A nanobody on a DUF2958 domain: reading an interface mutation by mutation

The surface we are covering today is a mixed one. Its center is a stretch of β-strand carrying an acidic residue, a tryptophan, a glycine and a threonine in a row. To one side lies a greasy patch of aromatic residues, shared between neighboring strands and a helix. Around the edges sit more acidic side chains and a few exposed hydrophobic ones. The target is a DUF2958 domain-containing protein from Bacillus, and the binder is a nanobody, a single antibody domain that reaches out with three loops, CDR1, CDR2 and CDR3.

Nobody has measured binding here; the structures and the effects I describe all come out of a structure prediction model.

The target sequence: MELITKSIIENTPGLYETEETPIGEKVVTAKYFAGAFTWYMTEYDPKTKIAYGYVDNLSDPMLSEWGTFSIQEFEDYNKTNSFPMIERDLYFDPVKFKELKIPGMW
The starting nanobody: QVQLVESGGGLVQAGGSLRLSCAASRRLSDFDSMAWFRQAPGKEREFVAKISIRPGLTTYGDSVKGRFTISRDKGKNTVYLQMDSLKPEDTAVYYCAARLAGSSSLGFLLKYYWGQGTQVTVSS

Predicted structure:
């Protein structure tokens, strides 16, 4: 499974380019998941493969946070045949973060 | 390498206030987040408060919401916990924790750096 596509690169602002955009107005361009974790990408640097966005931890919601995550680390993890594998939501259309209506967020 | 040093703990009467400090050995912009946890004797460690360094969002545990405030001073590489309206139930060792930006991003493998803790005792 391809975790980064040309469309994601083209439609995703670079790392920290949305710093002046209110949280709810940031556009989520990709969604990743494994087990109880979901990663919502709002910024991406293709050179470093570092993304920024929101990490939703359903097992421990207090650990949910905005921060960086590494697409390279996801790819390396998947190559080890570890379970659950990290998957990109193939049916995810870009949407403003506020439209996700994450429980406890708002 | 990350070192976190907590200070500001002590003895205070119920209804009083304290401000805890957590000095980091690195710039705060090097972290995705910093947090406070606490542990009372015989209990599991409890989440207290967290600040996402960018964009400065704060999150609080239910038992402290409205009474505690987490903040940061990037110039001093320090995170604060202002504790108001203290109750005897707030008695615990308070730990500062931090997650470096660009470190392990797998949620079940999250790596936190921890301070040594500072004692807060709230008397009746």
């Amino acid at each position: 499974m391809e975790l980064i596509t040309k469309s994601i690169i083209e439609n995703t602002p670079g790392l920290y380019e949305t710093e002046e955009t209110p949280i709810g107005e940031k556009v989520v361009t990709a969604k990743y998941f494994a087990g109880a974790f979901t990663w919502y990408m709002t910024e991406y640097d293709p050179k470093t493969k570092i993304a920024y966005g929101y990490v939703d931890n359903l097992s421990d919601p207090m650990l949910s946070e905005w921060g960086t995550f590494s697409i390279q680390e996801f790819e390396d993890y998947n190559k080890t045949n570890s379970f659950p594998m990290i998957e990109r939501d193939l049916y995810f259309d870009p949407v403003k973060f506020k439209e996700l209506k994450i429980p406890g967020m708002w | 390498q990350v070192q976190l040093v907590e200070s500001g703990g002590g003895l205070v009467q119920a209804g009083g206030s304290l401000r805890l400090s957590c000095a980091a050995s690195r710039r705060l912009s090097d972290f995705d987040s910093m947090a406070w946890f606490r542990q009372a004797p015989g209990k599991e460690r409890e989440f207290v408060a967290k600040i996402s360094i960018r964009p400065g969002l704060t999150t609080y545990g239910d038992s402290v919401k409205g009474r505690f405030t987490i903040s940061r001073d990037k110039g001093k590489n320090t995170v604060y916990l202002q504790m108001d309206s203290l109750k005897p139930e707030d008695t615990a060792v308070y730990y500062c924790a931090a997650r470096l930006a660009g470190s392990s991003s797998l949620g079940f493998l999250l790596k936190y750096y921890w301070g040594q803790g500072t004692q807060v005792t709230v008397s009746s």

Numbering simply counts along each chain as shown, not by an antibody scheme. In the starting model, CDR1 places Asp32 and Ser33 against the target's Thr68 and Glu65. CDR2 brings Lys50 to Glu65 and Arg54 to Glu19. CDR3 contributes Arg99, also at Glu65, then Ser105 near Glu73, and Leu106 and Phe108 over the aromatic patch. Each candidate changes one or two residues of the best design so far, which I call the baseline.

Consider Arg54→Val together with Tyr112→Ala. In the baseline, Arg54 in CDR2 packs against the target's Tyr16 and Glu19, forms a salt bridge with Glu19, and hydrogen-bonds through its backbone to Tyr52. Tyr112, late in CDR3, packs against the target's Leu63. Relative to the baseline, the predicted affinity is lowered, and by a wide margin. The model no longer settles on a trustworthy placement, so there are no new contacts to read. Valine cannot replace arginine's charge, which is a likely part of the problem, but the pair doesn't tell us how much each mutation contributes. The baseline stays.

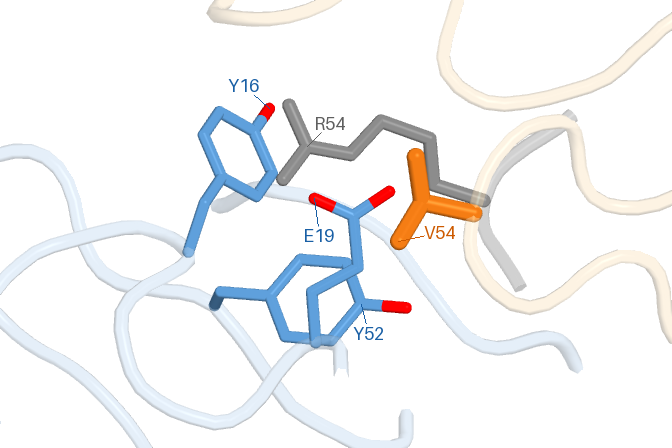
Close-up of Arg54→Val, old side chain gray, new one orange, with the target's Tyr16, Glu19 and Tyr52 in blue. These views use one predicted model apiece and draw its polar contacts as dashes; the text follows the consensus of the predictions, so the two can differ.

What is modeled next is Arg54→Trp with Ala101→Leu. Arg54 has the contacts just described; Ala101, in CDR3, only grazes the target's Thr68. The pair appears to impair binding to the target severely, in the model's estimate. Again no dependable pose emerges. Tryptophan is large but uncharged, so it probably cannot answer Glu19 as arginine does, though the added bulk at 101 may matter too. The baseline is unchanged.

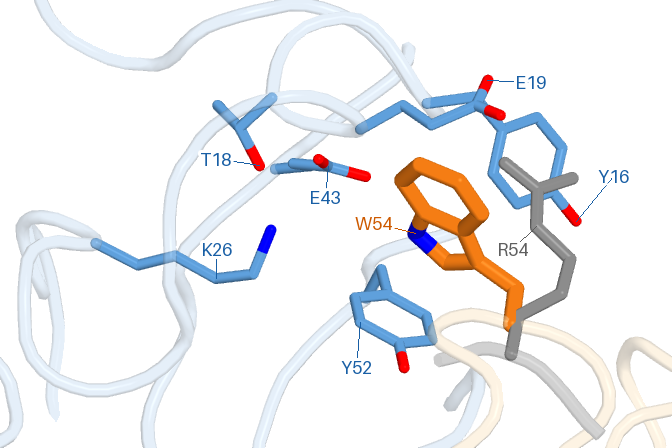
Close-up of Arg54→Trp, with the target's Tyr16, Thr18, Glu19, Lys26, Glu43 and Tyr52.

The next mutation is Ser52→Ile, in CDR2. The serine makes only marginal contact with the target's Trp66. With isoleucine in place, the binder plausibly binds the target better, according to the prediction. Ile52 now packs against both Glu65 and Trp66, and the likely reason is simply that a larger nonpolar side chain covers more of the tryptophan. This candidate becomes the new baseline, so Ile52 is carried forward.

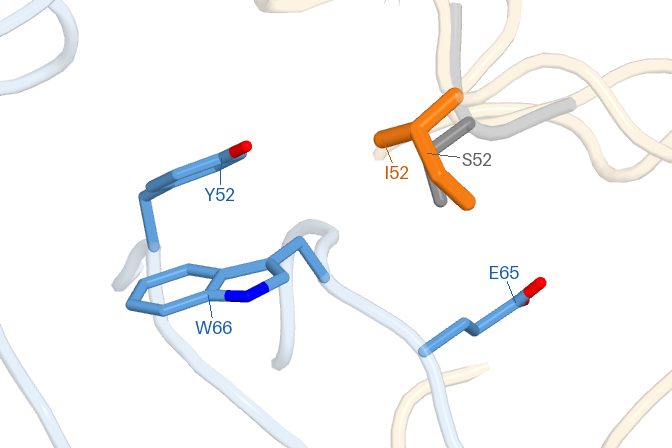
Close-up of Ser52→Ile, with the target's Tyr52, Glu65 and Trp66.

Now Ser33→Asn, in CDR1. Ser33 hydrogen-bonds to the target's Glu65. Given asparagine there, the binder will likely bind the target worse. The hydrogen bond to Glu65 survives in the model, and elsewhere Leu106 packs on Glu73 and Tyr112 hydrogen-bonds to Glu65. Against that, Lys50 loses its hydrogen bond to the backbone of Met62. Asparagine's extra size may disturb its neighbors, but the contacts don't settle the matter. The baseline stays.

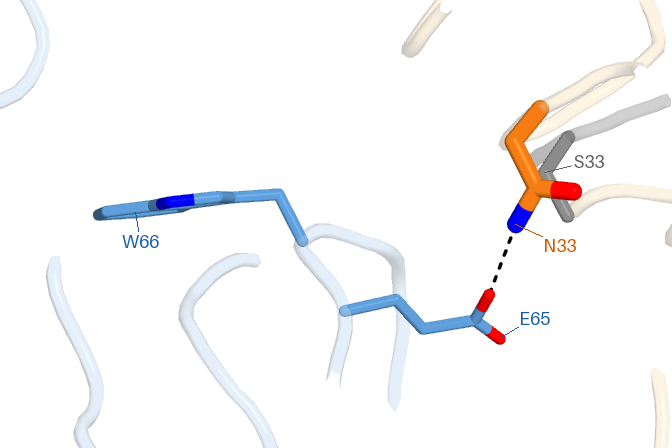
Close-up of Ser33→Asn, with the target's Glu65 and Trp66.

Consider Arg99→Tyr and Ser105→Tyr, both in CDR3. Arg99 packs on the target's Glu65 and forms a salt bridge with it. Ser105 hydrogen-bonds to Glu73 through its side chain and to Trp39 through its backbone. Relative to the baseline, the predicted affinity is much lower, and no reliable pose remains. One mutation removes a positive charge facing an acid, and the other puts a bulky ring where a small hydroxyl sat. Either could be at fault, and this candidate cannot separate them. The baseline is kept.

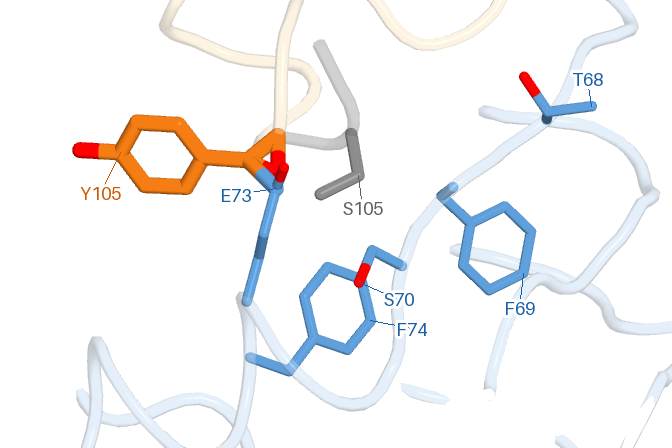
Close-up of Ser105→Tyr, with the target's Thr68, Phe69, Ser70, Glu73 and Phe74.

The next candidate models Asp32→Leu with Leu57→Tyr. Asp32, in CDR1, packs on the target's Gly67 and Thr68 and hydrogen-bonds to both the side chain and the backbone of Thr68. Leu57, in CDR2, lightly touches Ile23 and Trp66. The two mutations appear to impair binding to the target badly, as computed, and the pose is lost. Leucine cannot make the aspartate's hydrogen bonds, a plausible cause, although the new tyrosine at 57 remains a second suspect. The baseline holds.

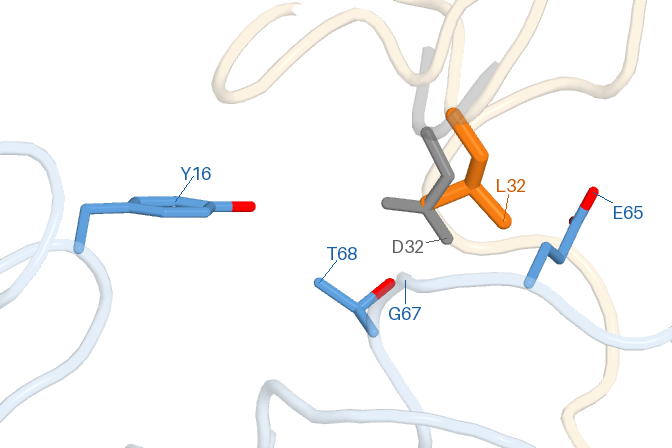
Close-up of Asp32→Leu, with the target's Tyr16, Glu65, Gly67 and Thr68.

Here is a small one: Ser103→Gly, in CDR3. The serine has only slight contact with the target's Glu73. With glycine in place, the binder plausibly binds the target about the same, by the model's reckoning. The slight contact with Glu73 persists, and Leu106 now packs on Glu73 as well. So little side chain was engaged that there was probably little to lose. The baseline doesn't change.

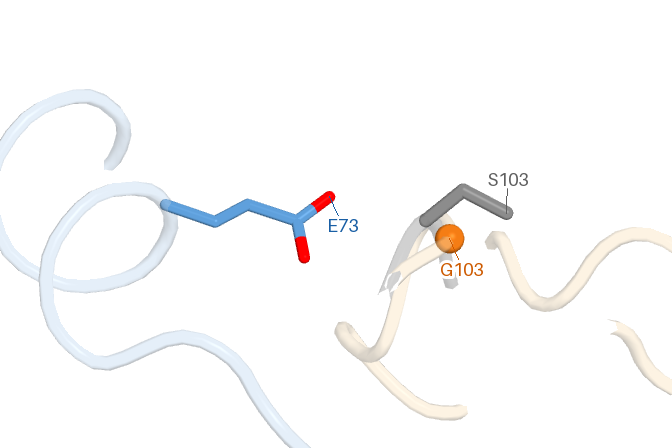
Close-up of Ser103→Gly, with the target's Glu73.

The same position returns in Ser103→Thr, paired with Leu106→Tyr. Leu106 sits in CDR3 over the aromatic patch, packing on the target's Trp39, Phe74, Tyr77 and Ile86. Given both mutations, the binder will likely bind the target no differently. Thr103 still grazes Glu73, while Tyr106 packs only on Tyr77. Arg54 picks up a hydrogen bond to Tyr16, which may offset some of the lost packing. The baseline remains.

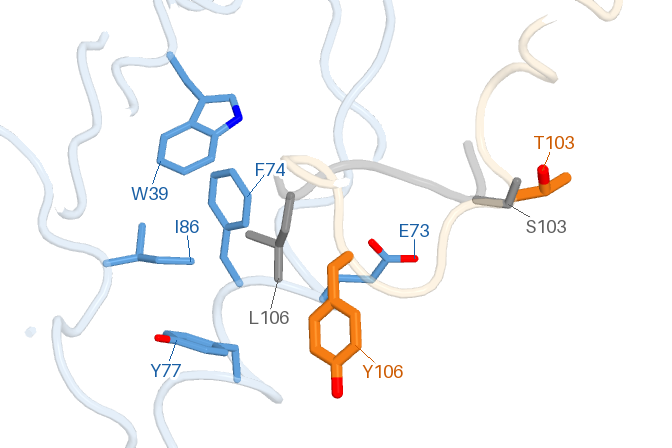
Close-up of Leu106→Tyr and Ser103→Thr, with the target's Trp39, Glu73, Phe74, Tyr77 and Ile86.

Consider Ser104→Thr, next door in CDR3. Ser104 brushes the target's Thr68 and Glu73. Relative to the baseline, the predicted affinity is neither raised nor lowered to any real degree. Thr104 has no steady contact with the target, and since the serine's contact was marginal, its loss probably costs little. The baseline is retained.

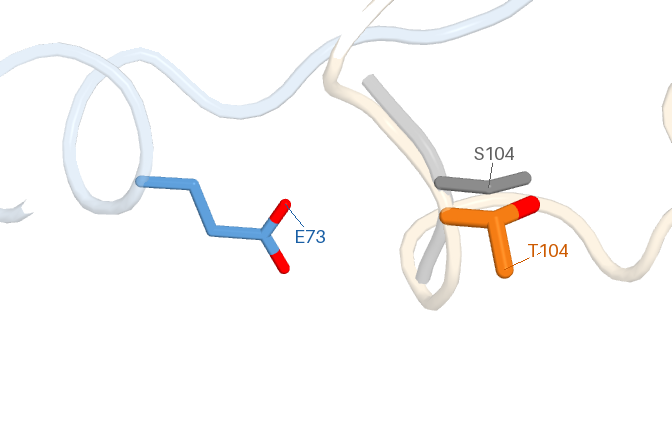
Close-up of Ser104→Thr, with the target's Glu73.

What is modeled now is Leu106→Phe with Tyr112→Phe. Leu106 covers the patch formed by the target's Trp39, Phe74, Tyr77 and Ile86; Tyr112 makes light contact with Leu63 and Glu65. The pair appears to leave binding to the target essentially unaffected, in the prediction. Phe106 packs on the same four residues, as one nonpolar side chain standing in for another might be expected to do. Phe112 loses steady contact, and Ser104 gains a hydrogen bond to the backbone of Ser70. The baseline stays put.

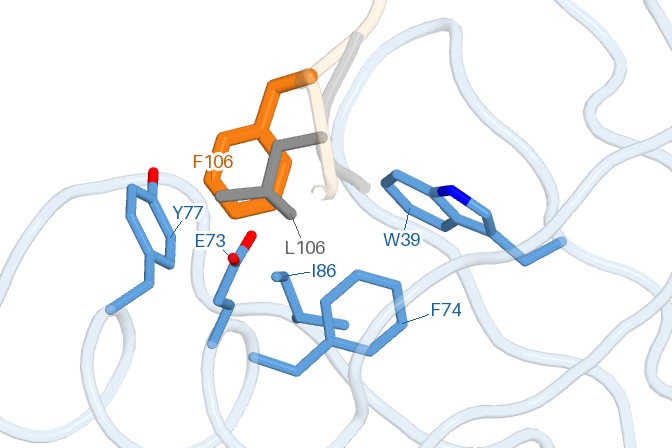
Close-up of Leu106→Phe, with the target's Trp39, Glu73, Phe74, Tyr77 and Ile86.

Position 106 again, this time Leu106→Thr on its own. The leucine's contacts are those same four residues of the patch. With threonine in place, the binder plausibly binds the target about equally well, as far as the model can tell. Thr106 is smaller and more polar, and it only skims Trp39 and Phe74. Why so much lost packing costs so little is not clear from the contacts. The baseline keeps its leucine.

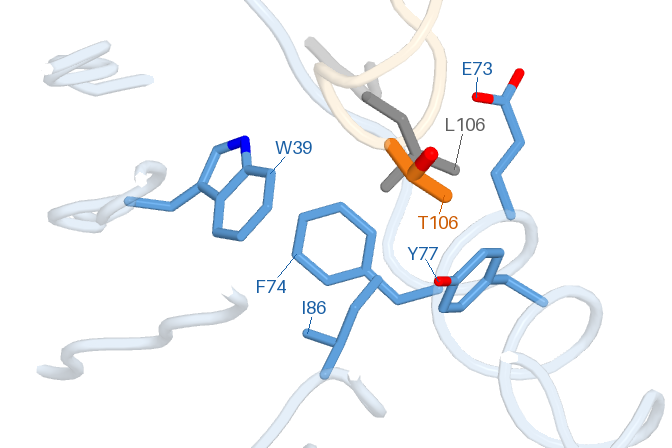
Close-up of Leu106→Thr, with the target's Trp39, Glu73, Phe74, Tyr77 and Ile86.

Back to CDR1 with Asp32→His, alone. Asp32 packs on the target's Gly67 and Thr68 and holds Thr68 by hydrogen bonds to its side chain and backbone. Given histidine, the binder will likely bind the target far worse, and the model finds no pose it can stand behind. Histidine is bulkier and lacks the aspartate's negative charge, so it probably cannot fill the same role at Thr68. With no partner mutation here, the predicted loss belongs to position 32. The baseline is as before.

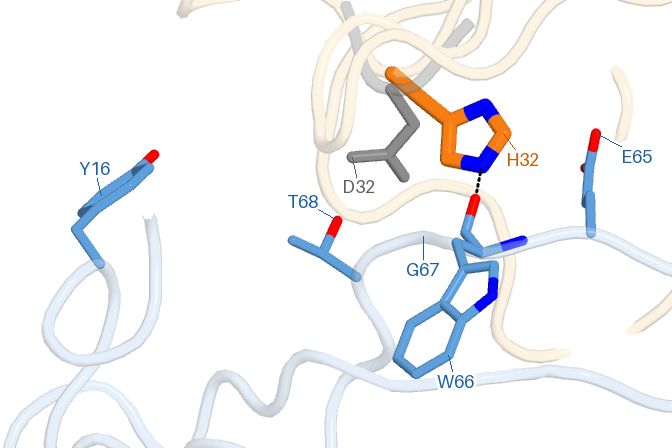
Close-up of Asp32→His, with the target's Tyr16, Glu65, Trp66, Gly67 and Thr68.

Consider Arg54→Val with Leu57→His, both in CDR2. Arg54 packs on the target's Tyr16, forms a salt bridge with Glu19, and hydrogen-bonds through its backbone to Tyr52; Leu57 lightly touches Ile23 and Trp66. Relative to the baseline, the predicted affinity is lowered. Val54 has no steady contact, while His57 packs on Tyr16, Glu19 and Tyr52. The whole binder shifts: Arg45, Phe47 and Lys50 find new contacts around Met62 and Trp66, but Asp32 loses Gly67 and Thr68. Losing the charge at 54 is a reasonable suspect, though the mutations remain entangled. The baseline stands.

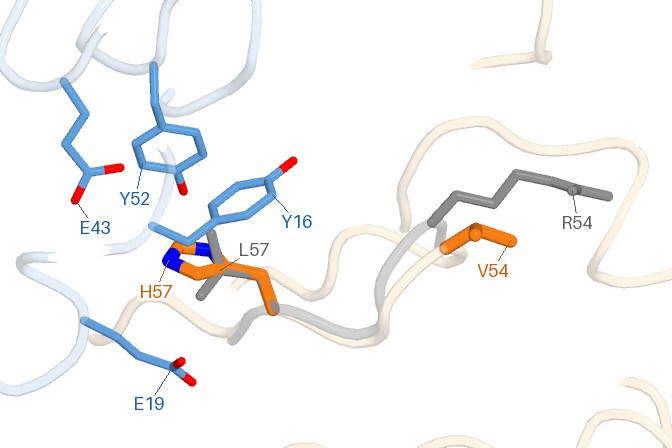
Close-up of Arg54→Val and Leu57→His, the old binder laid onto the new pose, with the target's Tyr16, Glu19, Glu43 and Tyr52.

The next candidate models Arg99→Tyr with Leu106→Gln. Arg99 packs on the target's Glu65 and forms a salt bridge with it; Leu106 covers Trp39, Phe74, Tyr77 and Ile86. Together the mutations appear to impair binding to the target, by prediction. Tyr99 still packs on Glu65 but without the salt bridge, and Gln106 barely reaches Tyr77. The missing charge pair is a likely contributor, but the share of each mutation is unknown. The baseline is not replaced.

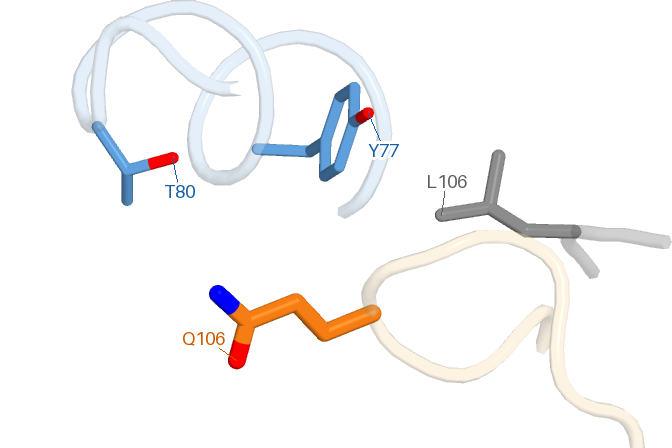
Close-up of Leu106→Gln, the old binder laid onto the new pose, with the target's Tyr77 and Thr80.

Now Ile52→Asp combined with Leu106→Thr. Ile52 packs on the target's Glu65 and Trp66, and Leu106 on the four residues of the aromatic patch. With both in place, the binder plausibly binds the target much better, according to the model. Asp52 packs on Glu65 despite the like charge, and its side chain hydrogen-bonds to the backbone of Trp66, which may outweigh the repulsion. Thr106 only brushes Phe37 and Trp39. Phe47 and Lys50 now pack on Leu63, while Lys50 gives up its bond to Met62's backbone and Arg54 its backbone bond to Tyr52. Leu106→Thr alone was predicted neutral, which points toward Asp52, but Asp52 has not been tried by itself. Both mutations enter the new baseline.

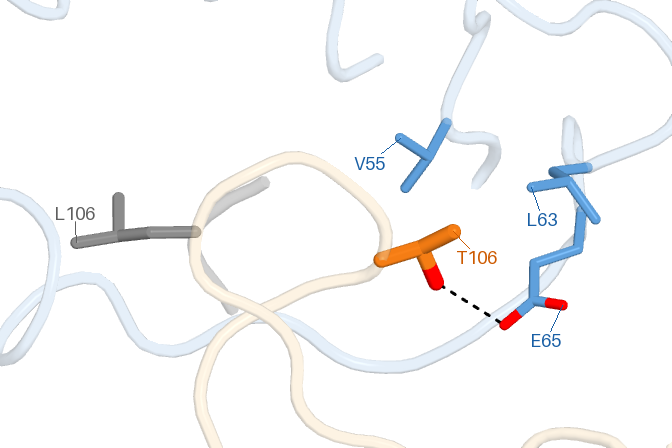
Close-up of Leu106→Thr, the old binder laid onto the new pose, with the target's Val55, Leu63 and Glu65.

On this baseline comes Ser103→Gly with Ser104→Thr. Ser103 skims the target's Thr68, Phe69, Ser70 and Glu73. Ser104 is now more engaged, packing on Glu73 and hydrogen-bonding to it through both side chain and backbone. Given the two mutations, the binder will likely bind the target no differently. Gly103 keeps light contacts, Thr104 keeps only the backbone hydrogen bond to Glu73, and Pro55 gains packing on Ile23. That gain may balance the loss. The baseline carries on.

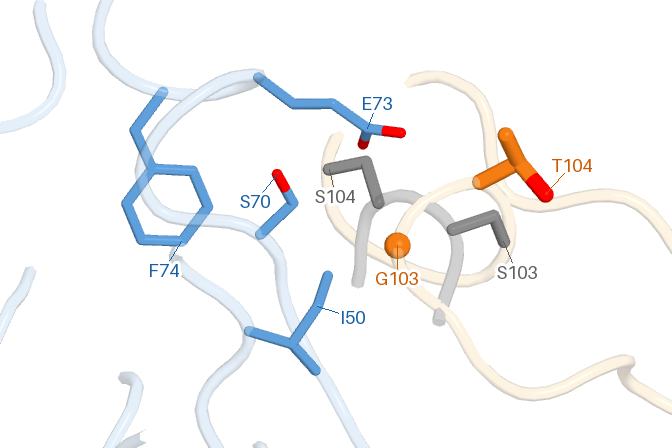
Close-up of Ser104→Thr and Ser103→Gly, with the target's Ile50, Ser70, Glu73 and Phe74.

Consider Ser103→Gly with Leu110→Gly, again in CDR3. Ser103 has the same light contacts, and Leu110 has no steady contact with the target at all. Relative to the baseline, the predicted affinity is raised. Neither glycine touches the target steadily. The changes are elsewhere: Thr106 packs on Gly67 and pairs backbone to backbone with Thr68, Pro55 packs on Ile23, and Asp32 no longer sits close to the like-charged Glu65. Two glycines may give the loop freedom to settle, but that is only an inference, and Leu110→Gly has not been isolated. Both mutations are carried forward in the new baseline.

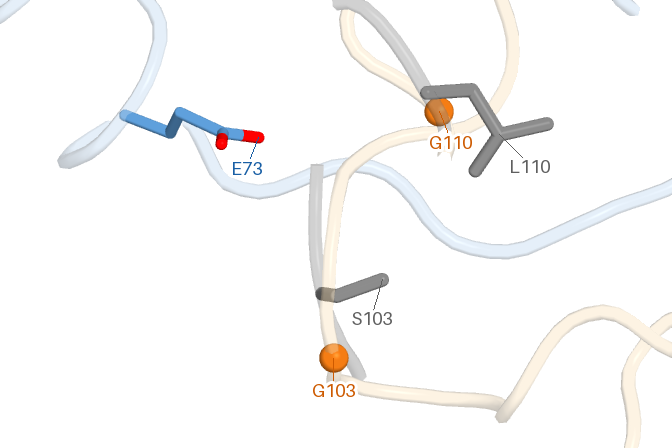
Close-up of Ser103→Gly and Leu110→Gly, with the target's Glu73.

What is modeled next is Lys50→Val, in CDR2. Lys50 packs on the target's Leu63 and Glu65, forms a salt bridge with Glu65, and hydrogen-bonds to the backbone of Ser64. The mutation appears to impair binding to the target, in the model's view. Val50 barely meets Met62, and although Asp52 now packs on Trp66, that doesn't seem to compensate. A short, uncharged side chain cannot keep the salt bridge, which is the likely reason. The baseline stays.

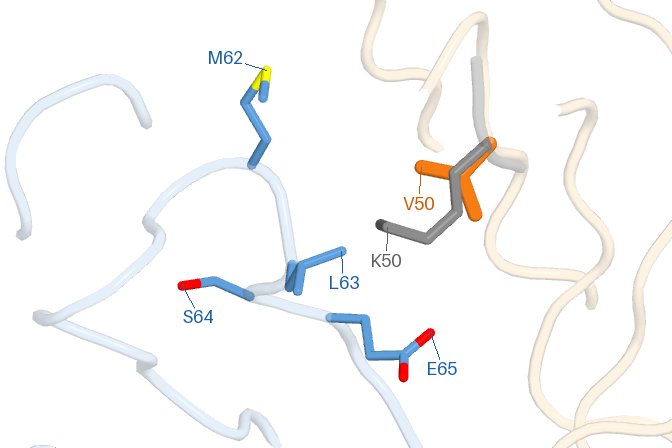
Close-up of Lys50→Val, with the target's Met62, Leu63, Ser64 and Glu65.

That was the last candidate. The best design overall is the one with Asp52, Gly103, Thr106 and Gly110, and it is predicted to bind far better than the starting nanobody.

The final nanobody: QVQLVESGGGLVQAGGSLRLSCAASRRLSDFDSMAWFRQAPGKEREFVAKIDIRPGLTTYGDSVKGRFTISRDKGKNTVYLQMDSLKPEDTAVYYCAARLAGGSSTGFLGKYYWGQGTQVTVSS

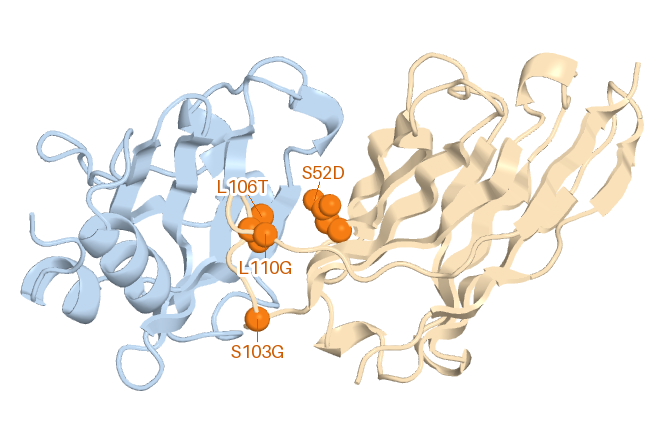
The whole final complex, target pale blue and binder pale orange, with the side chains that differ from the start as orange spheres.

So what does this target want from a binder, as far as the predictions go? First, charge in the right places. Its Glu65 is met by binder Lys50 and Arg99, and its Glu19 by Arg54. Lys50→Val, tested alone, is predicted to weaken binding. Every replacement tried at 54 and 99 also does, though always with a partner mutation, so there the case is suggestive. The predictions favor long, positive side chains at all three.

Second, a small acid at position 32 to hold Thr68. This is the clearest lesson, because histidine alone is predicted to be ruinous. At 52, contact with Trp66 seems to pay: isoleucine is favored over serine, and aspartate, with its hydrogen bond to the Trp66 backbone, appears better still, with the caveat that it arrived alongside Thr106.

Third, small polar residues at 33 and 105. Asparagine at 33 is predicted to hurt, and tyrosine at 105 appears in a candidate that fails badly, though not alone. Positions 103 and 104 are forgiving, and 106 accepts leucine or threonine about equally, with phenylalanine and tyrosine also tolerated in pairs. In the final model, Phe108 and Leu109 cover much of the aromatic patch, so that is where nonpolar side chains belong.

What to avoid, then, is trading the charged residues at 32, 50, 54 and 99 for neutral ones, and adding bulk at 33 or 105. And keep one open question in mind: glycine at 110 comes with a predicted gain that the contacts alone don't explain.